# Substitutions in an antibody Fv against a KTSC domain-containing protein

Target, a KTSC domain-containing protein: MQESESTQEKEDGTIRHISFYSGIIQTMGYDPQYALLEIRLVGDGKVRQYSDVPEETWYHLRESYHPDTYYRRHICGCYKEYVVLEGSA

Starting Fv, with VH and VL each numbered sequentially: VH: EVKLDETGGGLVQPGRPMKLSCVASGFSFIFAYFNWVRQSPEKGLEWVAQIENQGDNGETYYSDSVKGRFTISRDDSKSSVYLQMNNLRVEDMGIYYCTGDLDNEEYWGQGTSVTVSS VL: DVVMTQTPLSLPVSLGDQASISCRSSQSLLDSEGVTDLRWYLQKPGQSPKVLIYKVSNRESGVPDRFSGSGSGTDFTLKISRVEAEDLGVYFCSQELDHKITFGGGTKLEIK

Co-folded model of the target and the binder:
């Protein structure tokens, strides 16, 4: 099983996440090639993927002094959302 | 099951204070933001105050009709939201609802009645 | 303050009819990020309001797909494709712009 031992960054299209200190966001990542935003939530552990997110929106989220408010107002319900299965249990 | 339970309403004379409480359960209180909204036959639904989650510094906002008289607050350790109402006026009477929002899921309590009369 | 005006004030229907409720704002509800926080609620007698639609067109969890919201700028519409008995009550719209919320005056959906 190749992935069980790898320490390398994934090359299979997964989005690299950064740790992010906010009330509801645990980690997040952005793929500018496909305009995909991924958010892992603290509260329920869900990973959500948003399509057609402009790269400027990604920077605004990262730089927001009120990231939970920004996510709630400008991400949720503003882009097509896909819920991704949680990683390992 | 999500529940918001408002208490503290009742009869109060004009010019007197009253404090409302809202106890929440069934969702992640610390991540939610909250509003107080009141309803009367004359004015319908009227927003009163909002408080953000602590991750956004618990910032507060007020309608112009209550600014300077009312204070919204929260105590995350008790999963509670409060509305301190000072110098109550007849136009403040109505049913007061506590609302909570998490991930665009908006919850409403059943309301507590505030009557302002001499 | 942003004024929200609903029409009609009363909408008599037969069960199974399509219903349409209008909400207009006194100014554009588009915020600086291009987002519109326009919501629709149903309040049944003796109950608190329940959210149906958020951000113009998104249904809340558990809301039937016969409810749909649309609109932009200052003009917004809630449609019910086939009215059922549990849909009767008073419908409200609301907006939030710069943390300030205002509500429409309500539309009573009732049986003819």
């Amino acid at each position: 099983m190749q992935e069980s031992e790898s320490t390398q960054e994934k090359e299979d299209g997964t989005i690299r996440h950064i740790s992010f200190y906010s009330g509801i966001i645990q980690t997040m990542g952005y793929d500018p090639q496909y305009a995909l935003l991924e958010i892992r939530l603290v509260g329920d552990g869900k990973v959500r993927q948003y399509s057609d997110v402009p790269e400027e929106t990604w920077y605004h989220l990262r730089e927001s002094y009120h990231p939970d408010t920004y996510y709630r107002r400008h991400i949720c319900g503003c882009y097509k959302e896909y819920v991704v299965l949680e990683g390992s249990a | 099951e999500v529940k918001l339970d408002e208490t503290g309403g009742g009869l109060v004379q004009p010019g007197r204070p009253m404090k409302l409480s809202c106890v929440a359960s069934g969702f992640s209180f610390i991540f939610a933001y909250f509003n107080w909204v009141r309803q009367s036959p004359e004015k319908g639904l009227e927003w009163v105050a909002q408080i953000e989650n602590q991750g956004d510094n618990g910032e507060t906002y007020y309608s112009d009709s209550v600014k300077g008289r009312f204070t919204i607050s929260r105590d995350d350790s008790k999963s509670s939201v409060y509305l301190q109402m000072n110098n109550l006026r007849v136009e403040d009477m109505g049913i007061y609802y506590c609302t909570g929002d998490l991930d665009n899921e908006e919850y409403w309590g059943q309301g507590t009645s505030v009557t302002v009369s001499s | 303050d942003v004024v929200m005006t609903q029409t009609p004030l009363s909408l008599p229907v037969s069960l199974g009819d399509q219903a349409s409720i209008s909400c207009r704002s006194s100014q554009s509800l588009l915020d600086s990020e291009g987002v519109t926080d326009l919501r629709w609620y149903l309040q049944k007698p003796g109950q608190s309001p329940k959210v149906l639609i958020y951000k113009v067109s998104n249904r809340e969890s558990g809301v039937p797909d016969r409810f749909s919201g649309s609109g932009s700028g200052t003009d917004f519409t809630l449609k019910i494709s086939r009215v059922e008995a549990e849909d009767l009550g008073v419908y409200f719209c609301s907006q939030e712009l710069d943390h300030k919320i205002t509500f429409g005056g309500g539309t009573k959906l009732e049986i003819k």

All structures and outcomes here were predicted computationally, and none was verified by measurement.

## Design 1: VH N53Q and VL K55E

VH N53 in CDR-H2 hydrogen-bonded to target D68, while VL K55 in CDR-L2 bonded to the backbone of target R72, R73 and C76. Together, N53Q and K55E pushed predicted binding downward, and both were dropped. The complex could not be modelled reliably. Glutamate cannot donate hydrogen bonds to backbone carbonyls as lysine does, which may have mattered, but neither substitution was tested alone.

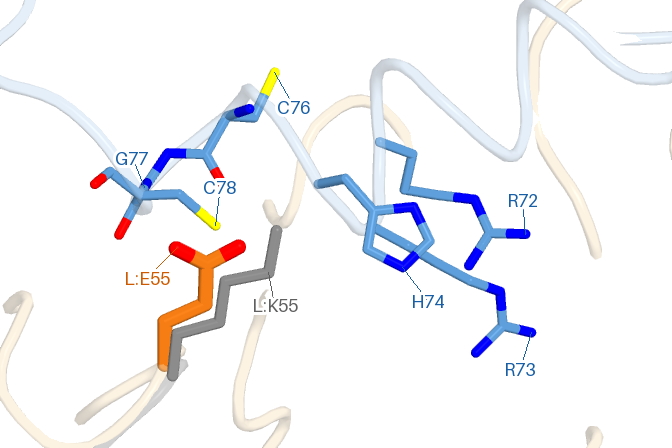
VL K55E overlaid on the parent's pose, with the old side chain gray, the new one orange and target residues, including R72, R73 and C76, blue. Each close-up shows one of several predicted models, with close polar atoms joined by dashes; the discussion ignores those that don't recur across predictions.

## Design 2: VH D103L

VH D103 in CDR-H3 formed a salt bridge with target R48. After D103L, the predicted affinity was higher, and this design became the parent. Leucine packed against target I24 and Y71, and neighboring VH N104 moved its hydrogen bond from the backbone of target C76 to that of R72. Covering this nonpolar patch was probably worth more than the salt bridge.

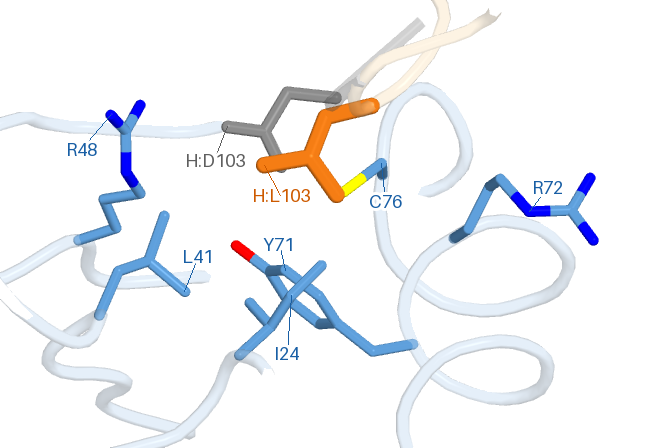
VH D103L with target residues including I24, R48 and Y71.

## Design 3: VH N53F and VH D56L

In CDR-H2, VH N53 hydrogen-bonded to target D68, and VH D56 bonded to target T69 and the backbone of D68 and T69. The N53F and D56L pair was computed to be strongly unfavorable and was discarded. No dependable binding pose emerged. Nonpolar side chains presumably dismantled the loop's hydrogen bonding, though their separate effects were unknown.

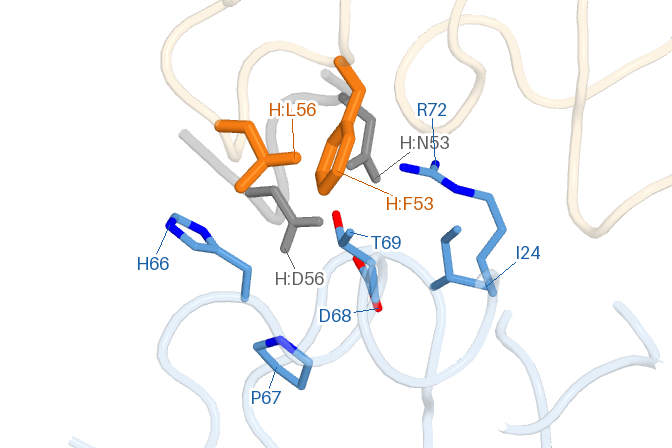
VH N53F and D56L with target residues including H66, D68 and T69.

## Design 4: VL N58D

VL N58 in CDR-L2 hydrogen-bonded to the backbone of target G77. With N58D, the Fv was expected to bind less tightly, so the parent stayed. Aspartate only grazed G77. It is about the size of asparagine but lacks the amide donor, which the bond probably required.

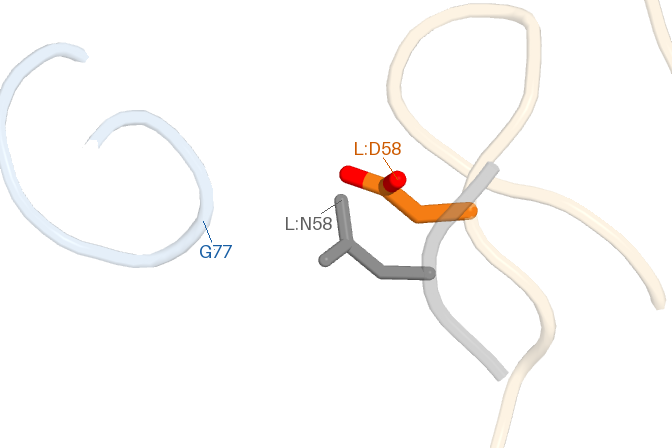
VL N58D with target G77.

## Design 5: VH Y33D

VH Y33 in CDR-H1 lay against target R72 and hydrogen-bonded to it. The modelled effect of Y33D on binding was unfavorable, and tyrosine was retained. Aspartate formed a salt bridge with R72 but no longer packed against it. The charge pair apparently did not repay the lost packing and the cost of stripping water from a carboxylate.

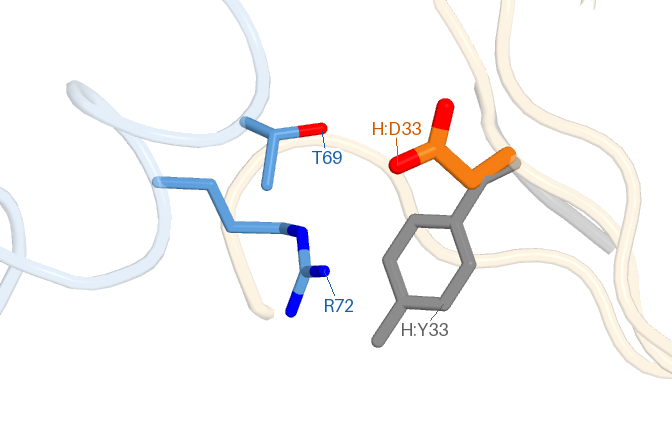
VH Y33D with target T69 and R72.

## Design 6: VH F31Y

VH F31 in CDR-H1 rested on target G23, I24 and V42. Basically, F31Y left predicted binding where it was, and it was not adopted. Tyrosine covered the same residues, and its added hydroxyl seemed to find no partner.

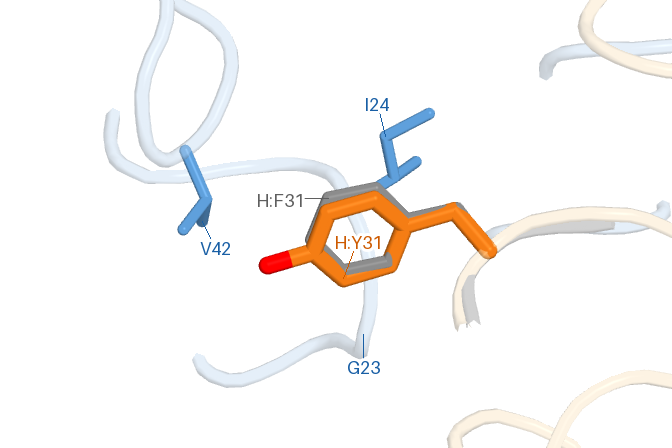
VH F31Y with target G23, I24 and V42.

## Design 7: VL H99Y

In the parent, VL H99 in CDR-L3 only brushed target T69. After H99Y, the computed affinity was about the same, so histidine stayed. Tyrosine made no consistent contact with the target, suggesting that this position contributed little. Elsewhere, VH L103 gained packing against target R72 and VL E96 gained a backbone hydrogen bond with target R73, without evident benefit.

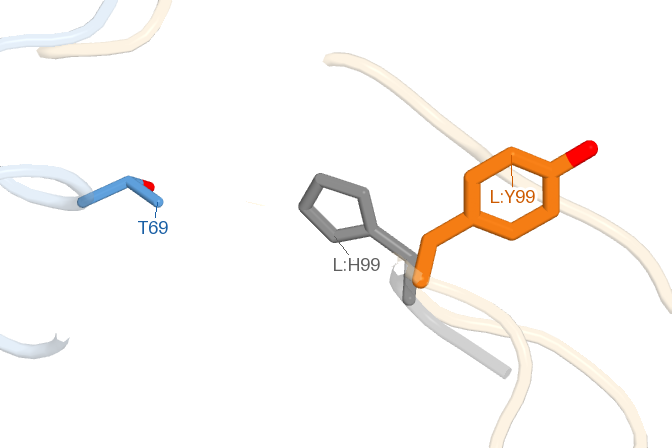
VL H99Y with target T69.

## Design 8: VH F31W and VH L103R

VH F31 touched target G23, I24 and V42, while VH L103 sat against target I24 and Y71. F31W with L103R was predicted to be unfavorable, and neither was kept. Tryptophan preserved the phenylalanine's contacts. Arginine hydrogen-bonded to target Y71 and formed a salt bridge with target E81, but also pressed against the positively charged target R48. Repulsion and partial burial of a charge may have outweighed the new bonds, although the bulkier tryptophan could also have contributed.

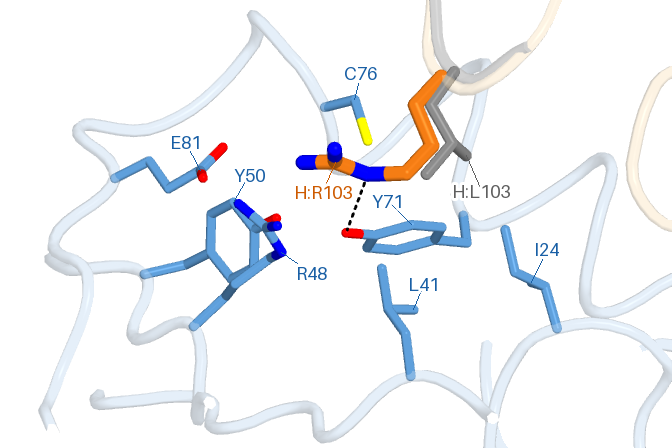
VH L103R with target residues including I24, R48, Y71 and E81.

## Design 9: VH L103Y

VH L103 covered target I24 and Y71. With L103Y, the Fv was expected to bind less tightly, and leucine remained. Tyrosine met target L41 instead, and VH N104 lost its bond to the backbone of target R72. The long, flat side chain probably could not settle where leucine fitted.

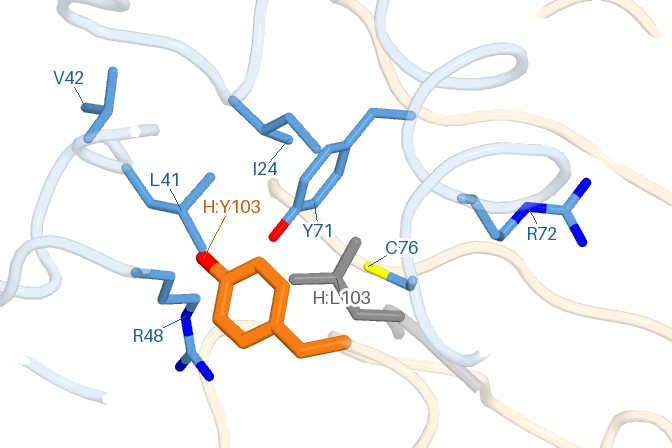
VH L103Y with target residues including I24, L41 and Y71.

## Design 10: VL V35I

VL V35 in CDR-L1 packed against target H74 and C78. The predicted effect of V35I was essentially null, so the parent was unchanged. Isoleucine touched the same residues, and its extra carbon appeared to be tolerated without adding anything.

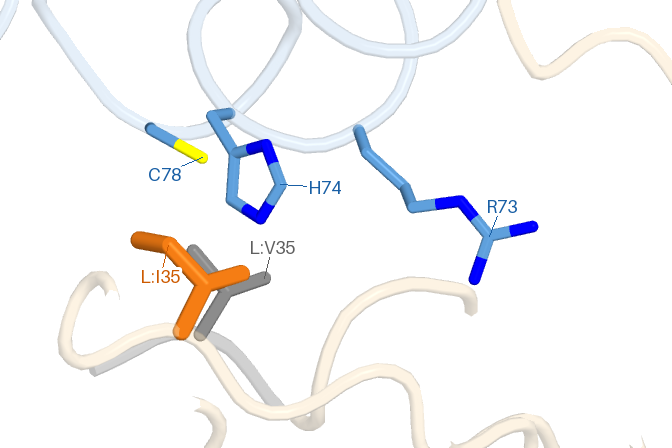
VL V35I with target R73, H74 and C78.

## Design 11: VL V35L

The same VL valine, against target H74 and C78, was next changed to leucine. V35L pushed modelled binding downward and was dropped. Leucine kept both partners, so the contacts did not explain the loss. The site may prefer branching at the beta carbon, which valine and isoleucine share.

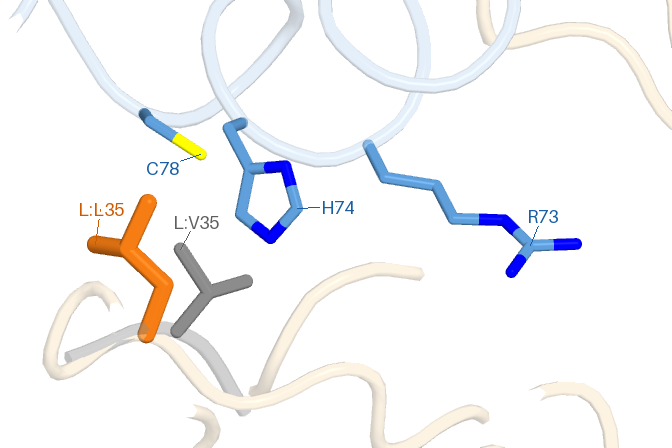
VL V35L with target R73, H74 and C78.

## Design 12: VH F31Q

The ring of VH F31 lay over target G23, I24 and V42. After F31Q, the predicted affinity was higher, and this design became the parent. Glutamine still leaned on I24 and added a hydrogen bond to the G23 backbone. Its flexible amide probably satisfied a backbone group that none of the aromatic residues had bonded to.

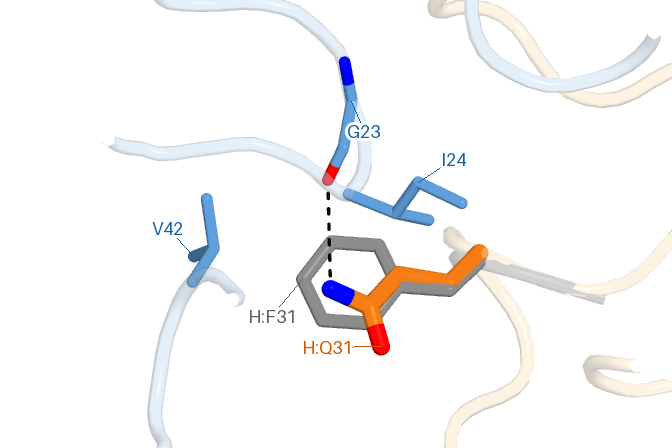
VH F31Q with target G23, I24 and V42.

## Design 13: VH Y33L and VL L30E

VH Y33 packed against target R72 and hydrogen-bonded to it, whereas VL L30 in CDR-L1 had no lasting contact with the target. Y33L with L30E was computed to be favorable, and both passed into the new parent. VH L33 kept the packing without the hydrogen bond, VL E30 found no stable partner on the target, and VH Q31 gained a bond to the backbone of target V42. Taken with Y33D, this suggested that packing against R72 mattered more at VH 33 than bonding to it. The gain could not be assigned to either substitution alone, however.

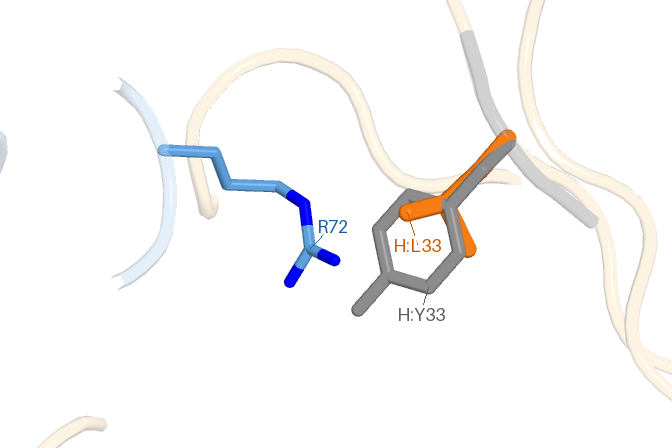
VH Y33L with target R72.

## Design 14: VH D56E

VH D56 touched target H66 and hydrogen-bonded to target T69 and the backbone of D68 and T69, despite the nearby negative charge of D68. With D56E, the Fv was expected to bind about as tightly, so aspartate stayed. Glutamate kept the backbone bonds and traded the T69 side-chain bond for one to H66. Among other shifts, VH E52 gained a salt bridge with target R72, while VH N53 and E59 lost packing. The gains and losses seemed to cancel.

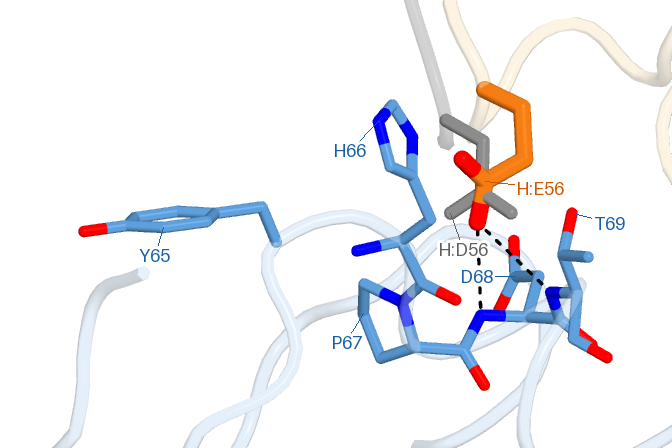
VH D56E with target residues including H66, D68 and T69.

## Design 15: VH D56N

VH D56 held the backbone of target D68 and T69 while sitting close to the D68 carboxylate. The predicted effect of the neutralizing substitution D56N was unfavorable, and the parent stood. Asparagine still bonded to T69, but the backbone bonds disappeared, as did the bond from VH E52 to target H66. Since glutamate had been tolerated, a carboxylate accepting bonds from backbone NH groups was probably worth the nearby repulsion.

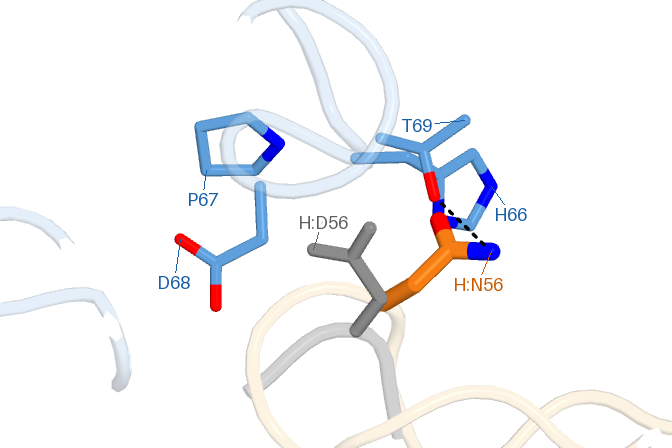
VH D56N with target H66, P67, D68 and T69.

## Design 16: VL H99N

VL H99 made only glancing contact with target T69 and R73. Basically, H99N moved predicted binding neither way, and it was not carried forward. Asparagine formed a hydrogen bond with R73, which may merely have replaced a bond to water.

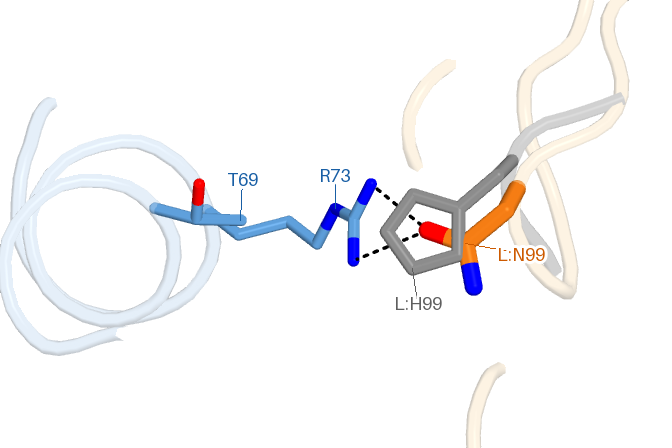
VL H99N with target T69 and R73.

## Final design

Design 13 was the best overall, carrying VH F31Q, VH Y33L, VH D103L and VL L30E. Its predicted binding was far better than that of the starting Fv, and its interface was modelled with confidence.

Final Fv: VH: EVKLDETGGGLVQPGRPMKLSCVASGFSFIQALFNWVRQSPEKGLEWVAQIENQGDNGETYYSDSVKGRFTISRDDSKSSVYLQMNNLRVEDMGIYYCTGDLLNEEYWGQGTSVTVSS VL: DVVMTQTPLSLPVSLGDQASISCRSSQSLEDSEGVTDLRWYLQKPGQSPKVLIYKVSNRESGVPDRFSGSGSGTDFTLKISRVEAEDLGVYFCSQELDHKITFGGGTKLEIK

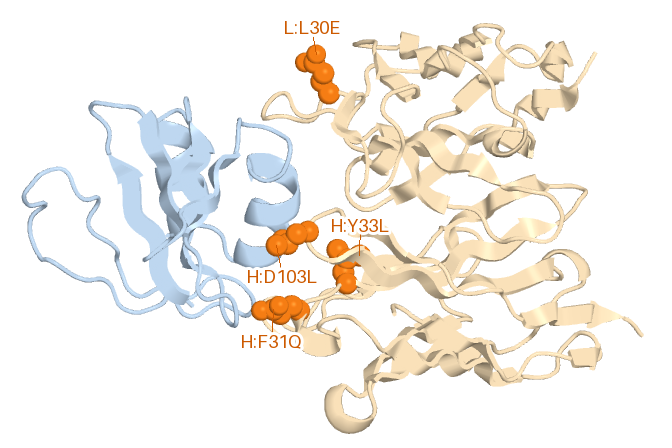
The final complex, with the target pale blue, the Fv pale orange and the substituted side chains as orange spheres.

## What the predictions favored

On VH, the predictions favored leucine at 103, against target I24 and Y71, and glutamine at 31, bonding to the backbone of target G23 and V42. At VH 33 they favored a side chain that packed against target R72. The best design kept CDR-H2 polar, with VH E52, N53 and a carboxylate at 56 engaging target H66, D68 and T69.

On VL, they favored an amide at 58 for the backbone of target G77 and a beta-branched residue at 35 against target H74 and C78. VL K55 bonded to the backbone of target R72, R73 and C76. VL D31, E33 and E96 made polar contacts with target H74, H60 and Y70, and R73, respectively, but were never varied. VL 99 tolerated both replacements tried.

The predictions argued against aspartate at VH 33 or VL 58, aspartate or tyrosine at VH 103, asparagine at VH 56 and leucine at VL 35. Among pairs, they disfavored VH N53Q with VL K55E, VH F31W with VH L103R and, most strongly, nonpolar residues at both VH 53 and 56. In general, well-fitted packing and hydrogen bonds to the target's backbone were better guides to predicted binding than added salt bridges.